Q: How can a small protein grip a surface made mostly of charged and polar groups, which water already solvates well? The target is an antibiotic biosynthesis monooxygenase from Pseudomonadota, and the site mixes acidic and basic side chains with an asparagine and a little nonpolar surface. The binder is a helical miniprotein of 67 residues.

Target: MAMHVEVFRHRVDPDFQGEFDELYARMVTVVKGLKGYMSHKVFTAEDGEKVLIGYFEDFEAIEEWDVHPEHKYAKDRGKNGVFLEYDVVVAEVVEHHAMNFTGA

Starting binder: NDDDDEDEENFVENAVGFKKNHPEAGEEEVLLKIREFMRRQGYANAPDAEVDALARRVYRRAMAALA

Modelled complex:
Amino acid sequence: MAMHVEVFRHRVDPDFQGEFDELYARMVTVVKGLKGYMSHKVFTAEDGEKVLIGYFEDFEAIEEWDVHPEHKYAKDRGKNGVFLEYDVVVAEVVEHHAMNFTGA
Amino acid sequence: NDDDDEDEENFVENAVGFKKNHPEAGEEEVLLKIREFMRRQGYANAPDAEVDALARRVYRRAMAALA
Repeated sequence: MAMHVEVFRHRVDPDFQGEFDELYARMVTVVKGLKGYMSHKVFTAEDGEKVLIGYFEDFEAIEEWDVHPEHKYAKDRGKNGVFLEYDVVVAEVVEHHAMNFTGA
Repeated sequence: NDDDDEDEENFVENAVGFKKNHPEAGEEEVLLKIREFMRRQGYANAPDAEVDALARRVYRRAMAALA
């Protein structure tokens, strides 16, 4: 089964920052409970845009994440206020190589 | 229209969410936020009168939902 990566670029509406923080904390708890979850990290660009990069063992893990009721709720809130904009890409990993990578 | 009904429900959800995040926001502040959201959600080029009328209905529904 091929590893998959999710790339989630987004900007939070400052008027909803508190709600975003609560939702994000819940989503971290949910996603870490999924069998095929591997890791994720959030990066912030100089202009404030955020990107979340998440790794999953296979596509089934992505599908389980996508249909999870709590994640569906969070996505609806994101669409209806929390995010000013976002873009999501899910891709199959064709090749990877790492040196001294801890993931911390 | 079915599309109009779904859009309005999303606008109400946005307004409810904004008011919950800012309990002290007054009517004008909430209406401004609703209009901003509407412009991002397909009403970018809609006439101001149309946007204002819908925003006021959305506001009334949001406040009723919060009561």

A: It has to repay the cost of displacing that water through paired charges, hydrogen bonds and close packing. Every structure and binding outcome discussed here is computed, not measured.

Q: The starting binder is our working design. Its R40, on helix 2, only grazes target D13 and L84. Is the R40->F variant likely to gain or lose affinity?

A: Likely to lose a great deal. The prediction finds no reliable placement on the target. Arginine's charge may matter near acidic D13, though such light contact doesn't explain so large a loss.

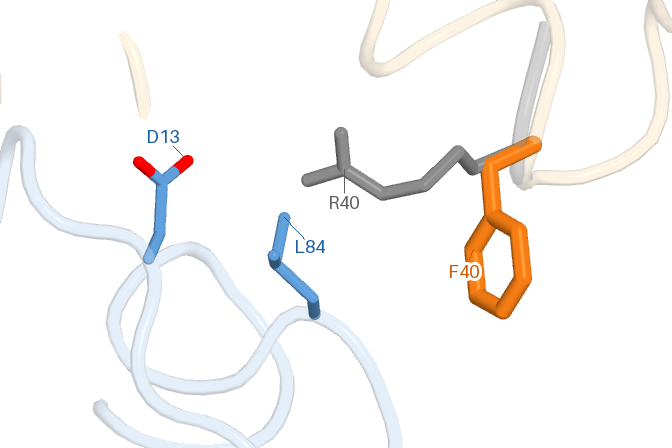
R40->F beside target D13 and L84, with the old side chain gray, the new one orange and target residues blue. Here and below, any dashes link polar atoms that lie close in one sampled model; the text counts only contacts that most of the models share.

Q: Binder E13, on helix 1, forms a salt bridge with target R77, packs and hydrogen-bonds with N80, and lies near the like charge of D76. Is E13->A bad news for binding?

A: No, the prediction is neutral, and the working design keeps E13. Alanine still rests against target N80. Relief from repulsion by D76 may offset the lost polar bonds.

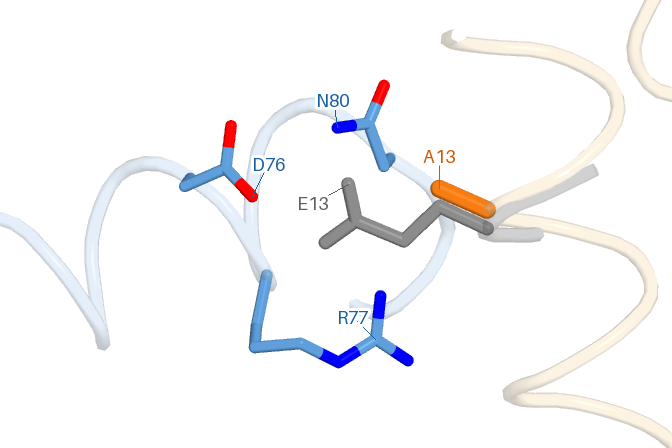
E13->A with target D76, R77 and N80.

Q: Back at binder R40, with its light touch on target D13 and L84, does R40->M leave the target bound more firmly?

A: No, far less firmly in the model, with no convincing complex. Methionine is long and flexible but uncharged, so those shape properties alone seem unable to replace arginine.

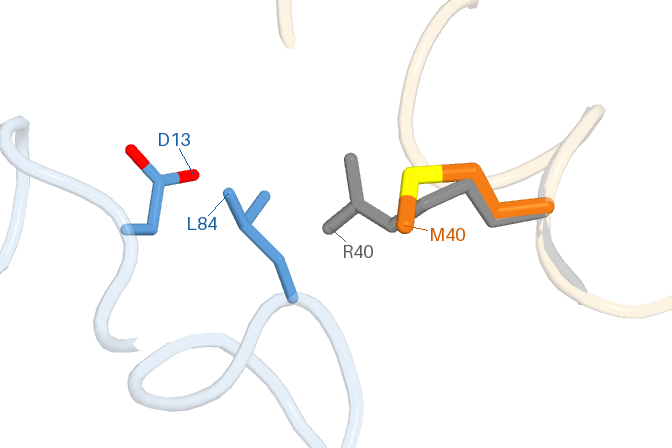
R40->M with target D13 and L84.

Q: Binder N10 lies against target N80, R40 skims D13 and L84, and the loop residue Q41 brushes K79. Are N10->S, R40->W and Q41->Y together expected to increase affinity?

A: No, a large decrease is expected, and the binding position becomes uncertain. That fits the earlier losses at position 40, but the three mutations can't be judged separately.

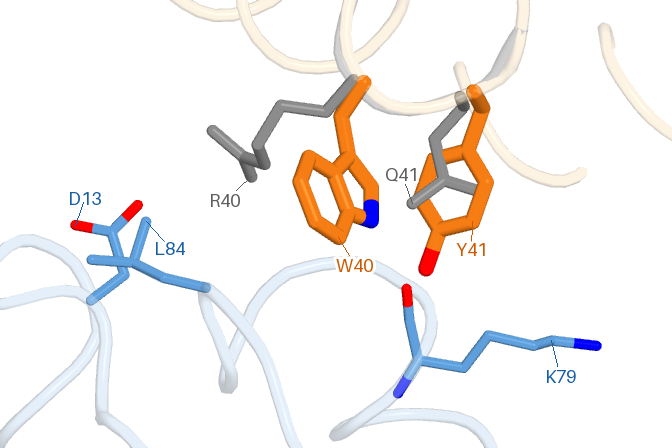
R40->W and Q41->Y with target D13, K79 and L84.

Q: Binder F18 sits against target D15 and F16, N21 touches F16 and hydrogen-bonds to E19, and F37 leans on N80. Is a variant with F18->I, N21->Q and F37->N likely to gain or lose affinity?

A: Likely to lose heavily, with no dependable bound arrangement. Removing two rings while lengthening an amide plausibly disturbs both packing and hydrogen-bond geometry.

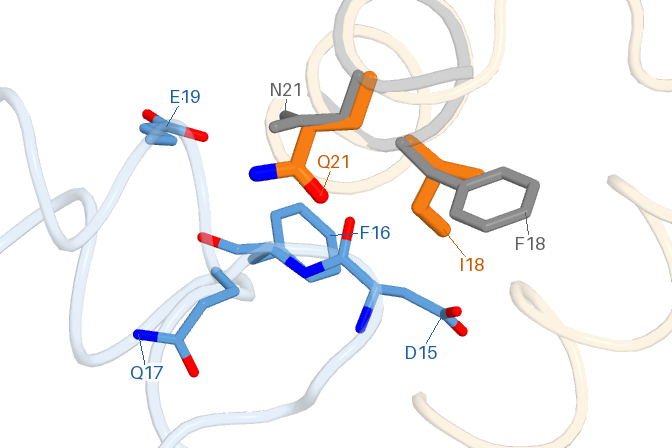
N21->Q and F18->I with target D15, F16, Q17 and E19.

Q: Take F18->Y, R40->K and Q41->S, at the binder's ring on target D15 and F16 and its faint contacts with D13, L84 and K79. Is that bad for binding?

A: Yes, predicted binding suffers badly, and no clear docking emerges. Lysine preserves the charge and tyrosine the ring, yet that resemblance isn't enough in this combination. Any of the three could be responsible.

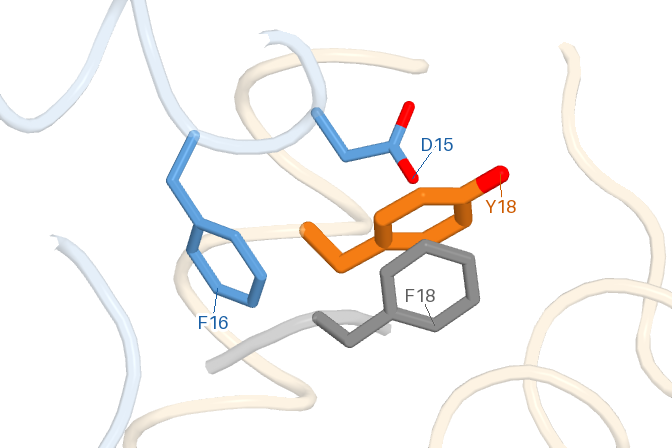
F18->Y with target D15 and F16.

Q: Binder N10, on helix 1, rests on target N80. Does N10->V alone hold the target more firmly than the working design does?

A: No, less firmly by prediction, and the binder's placement is unsettled. A branched hydrocarbon is probably a poorer neighbor for the target's amide, and valine also tends to be unfavorable in helices.

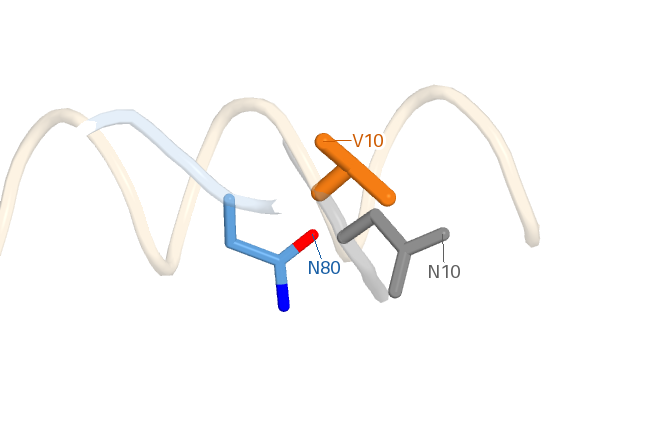
N10->V with target N80.

Q: Binder E13 engages target R77 and N80, F18 covers D15 and F16, and R40 grazes D13 and L84. Should E13->L, F18->Y and R40->W increase affinity?

A: No, a steep decrease is expected, without a trustworthy complex. Every variant lacking R40 so far fares much worse, although the other two mutations may contribute here.

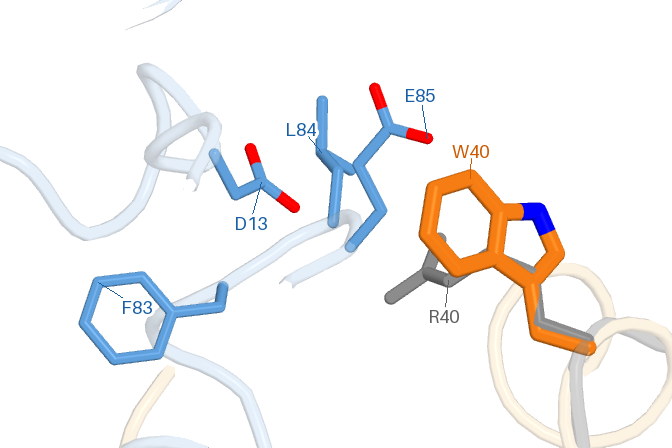
R40->W with target D13, F83, L84 and E85.

Q: Binder K33, on helix 2, forms salt bridges with target D13 and D15 and also lies against D15. Is K33->R likely to gain or lose affinity?

A: Likely to lose a lot, with no well-defined binding mode. The charge is unchanged, which points to geometry: lysine's compact ammonium group may fit between the two carboxylates where a broad guanidinium cannot.

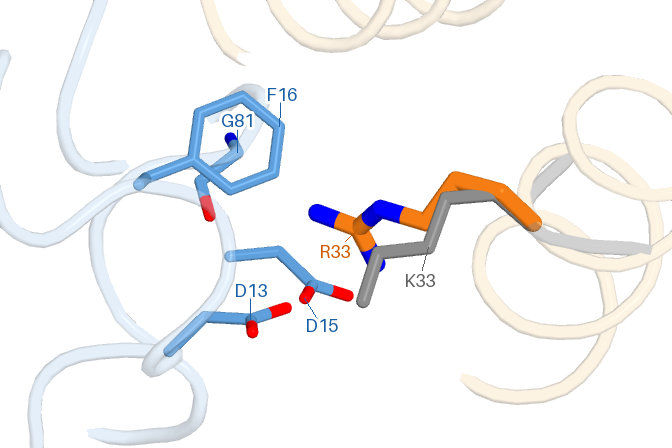
K33->R with target D13, D15, F16 and G81.

Q: Along binder helix 1, E13 meets target R77 and N80, F18 meets D15 and F16, and N21 meets F16 and E19. Do E13->L, F18->Y and N21->H spell trouble?

A: Yes, computed binding falls sharply, and the binder can't be placed with confidence. Losing a salt bridge while enlarging two side chains near target F16 may be too disruptive, but no single cause is isolated.

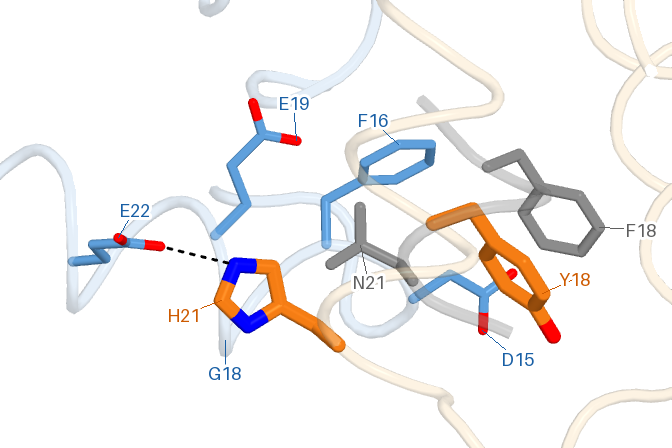
N21->H and F18->Y with target D15, F16, G18, E19 and E22.

Q: Binder F37 presses on target N80 from helix 2. I'm curious whether F37->I gives a firmer hold.

A: No, the modelled hold is weaker, and its geometry is uncertain. Isoleucine is also hydrophobic, so the ring's reach or flat face is probably what suits this target loop.

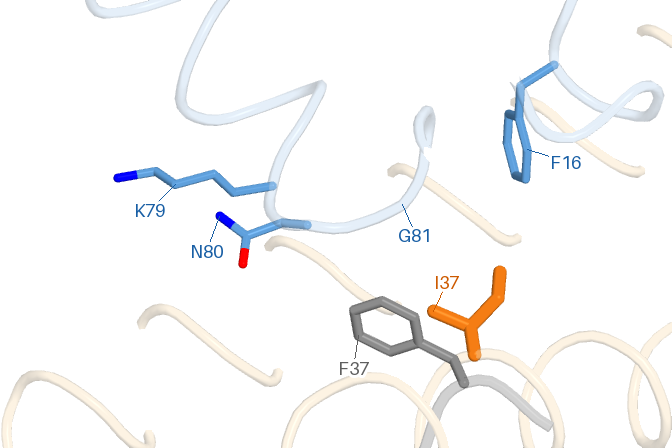
F37->I with target F16, K79, N80 and G81.

Q: Binder N14 hydrogen-bonds to the backbone of target N80. In the binder's loops, H22 touches target D15 and bonds to its backbone, while Q41 brushes K79. Are N14->M, H22->N and Q41->R expected to increase affinity?

A: Yes, a large increase is expected, and all three enter the working design. M14 gives up the hydrogen bond but packs against target F16 and N80. N22 keeps the bond to the D15 backbone, and R41 gains one to the K79 backbone. Methionine may fill the space between two target loops while arginine secures the edge, though neither can be credited alone.

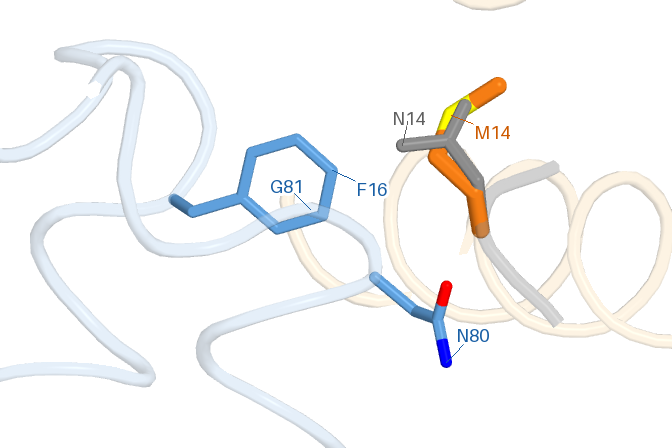
N14->M with target F16, N80 and G81.

Q: Binder N21 now touches target F16 and hydrogen-bonds to both the side chain and backbone of E19. F37 rests on target N80, and A49, on helix 3, has no steady contact. Is affinity likely to rise or fall with N21->S, F37->H and A49->D?

A: Likely to fall a long way. S21 scarcely reaches target D15, F16 and E19, whereas H37 still meets N80 and D49 makes no lasting contact. Serine looks too short to bond with E19, a plausible cause that this variant doesn't isolate.

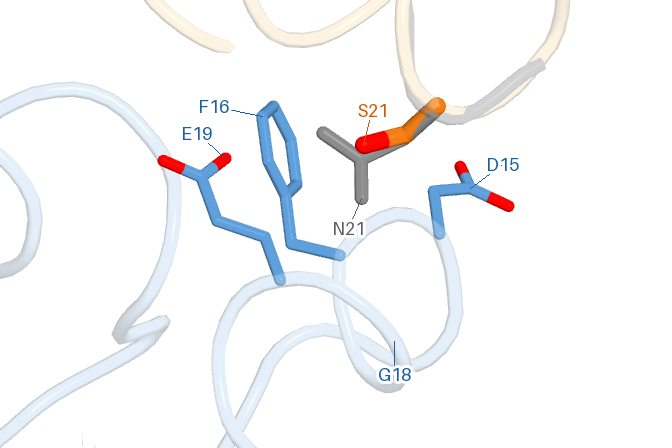
N21->S with target D15, F16, G18 and E19.

Q: Binder N10 contacts target N80, M14 spans F16 and N80, and F18 covers D15 and F16. Are N10->H, M14->S and F18->L bad news?

A: Yes, predicted binding suffers greatly, and no reliable complex remains. These positions line one face of helix 1, and shrinking two of them probably removes much of its packing surface.

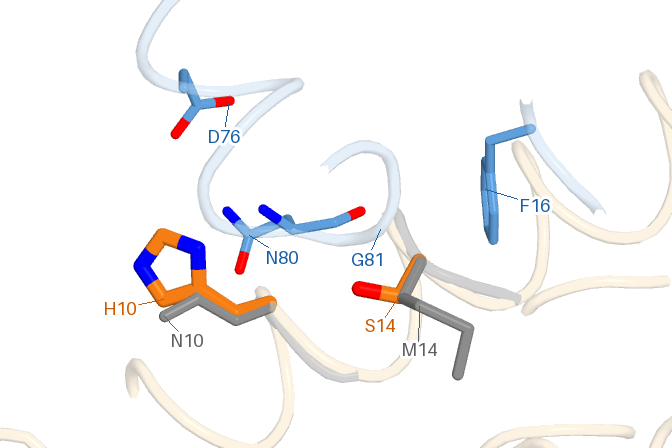
M14->S and N10->H with target F16, D76, N80 and G81.

Q: Binder E29, on helix 2, has no consistent contact with the target. Does E29->R leave the target bound more firmly?

A: Yes, more firmly by prediction, and R29 joins the working design. It forms a salt bridge with target D15. Reversing the charge probably turns an unfavorable neighbor of this acidic loop into a partner.

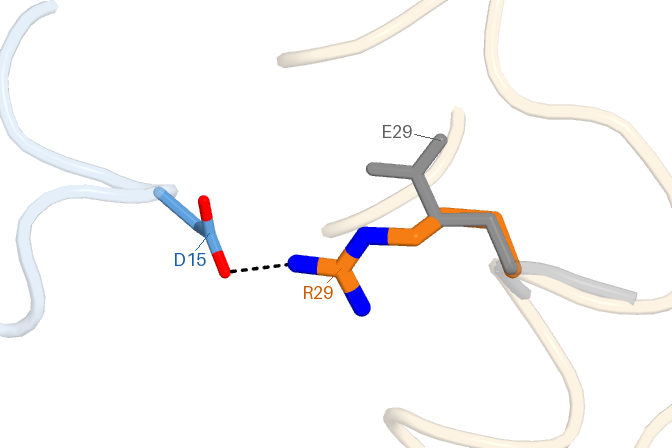
E29->R with target D15.

Q: Binder E13 still pairs with target R77 and touches N80, close to D76. Is E13->N expected to increase affinity?

A: No, a decrease is expected. N13 only grazes target R77, losing both the salt bridge and the N80 packing. Alanine is tolerated in the starting binder without that bridge, so the lost packing or the changed background may explain the difference.

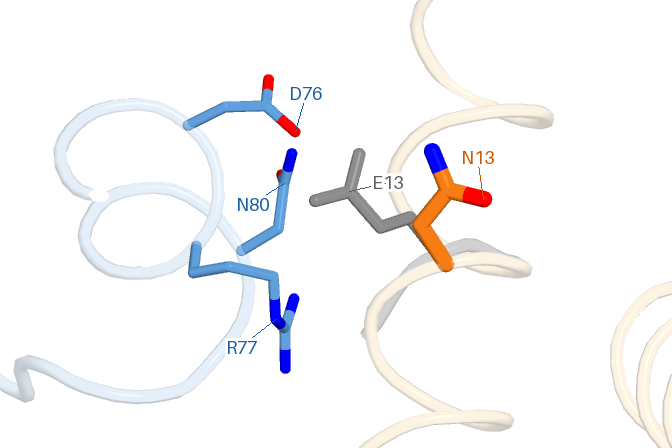
E13->N with target D76, R77 and N80.

Q: Binder M14 lies on target F16 and N80, N22 bonds to the D15 backbone, and R29 pairs with D15. Is a variant with M14->F, N22->H and R29->E likely to gain or lose affinity?

A: Likely to lose a great deal. F14 touches target F16, N80 and G81, and H22 adds packing on D15 to the backbone bond, but E29 has no salt bridge. Elsewhere, binder N21 loses its bond to the target E19 backbone, and K33 loses its D13 bridge and D15 packing. Undoing the charge reversal probably costs something, and the larger side chains may shift the binder.

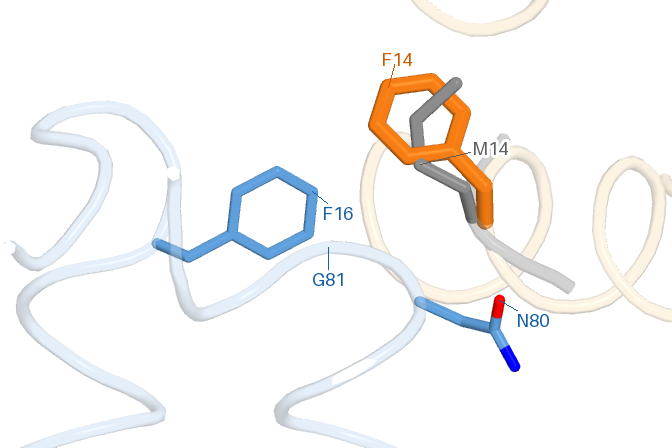
M14->F with target F16, N80 and G81.

Q: In the working design, K33 bridges target D13 and D15 and lies against D15. Does K33->S hurt binding?

A: Yes, severely in the prediction, which no longer settles on a bound position. Serine has neither the charge nor the reach for those carboxylates. Together with the arginine result, this suggests that both charge and shape matter here.

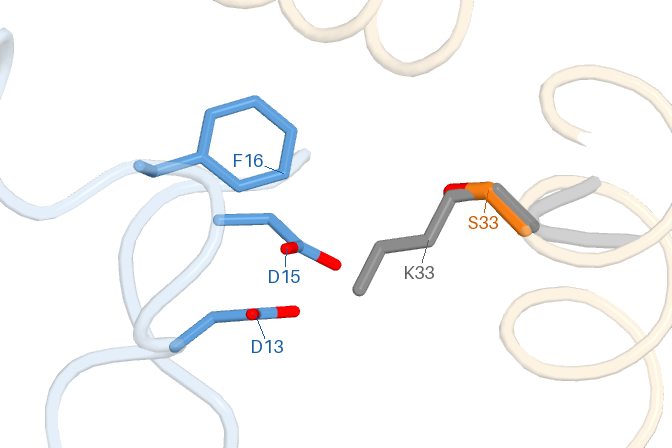
K33->S with target D13, D15 and F16.

Q: Which design comes out best overall?

A: The one carrying N14->M, H22->N, E29->R and Q41->R. Its predicted binding is far better than the starting binder's, and its interface is modelled with confidence.

Final binder: NDDDDEDEENFVEMAVGFKKNNPEAGEERVLLKIREFMRRRGYANAPDAEVDALARRVYRRAMAALA

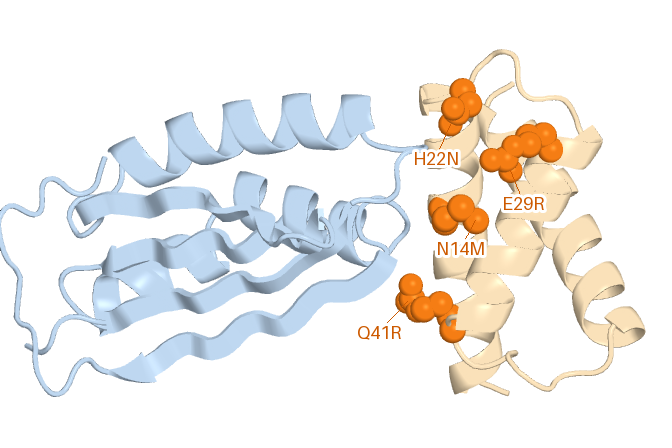
The whole final complex, with the target pale blue, the binder pale orange and side chains that differ from the start as orange spheres.

Q: So what does this target want from a binder?

A: The predictions favor positive charge facing the target's acidic D13 and D15: lysine specifically at binder position 33, supported by arginine at 29. They also favor keeping binder R40, although it makes no steady contact in the final complex to explain why.

Around target F16 and N80, they favor close packing from binder M14, F18 and F37. Polar contacts surround that packing, with binder N10 on target N80, N21 on E19, N22 on the D15 backbone and R41 on the K79 backbone. The evidence for positions 14, 18, 21, 22 and 41 comes only from combined mutations. Binder E13 pairs with target R77, though alanine serves about as well in the starting design.

The predictions disfavor an acid at binder position 29, valine at 10, isoleucine at 37, asparagine at 13, and combinations that shorten the contacting side chains of helix 1. Even a swap that preserves charge or hydrophobicity can lower predicted affinity, so each side chain should match its site in reach and shape as well.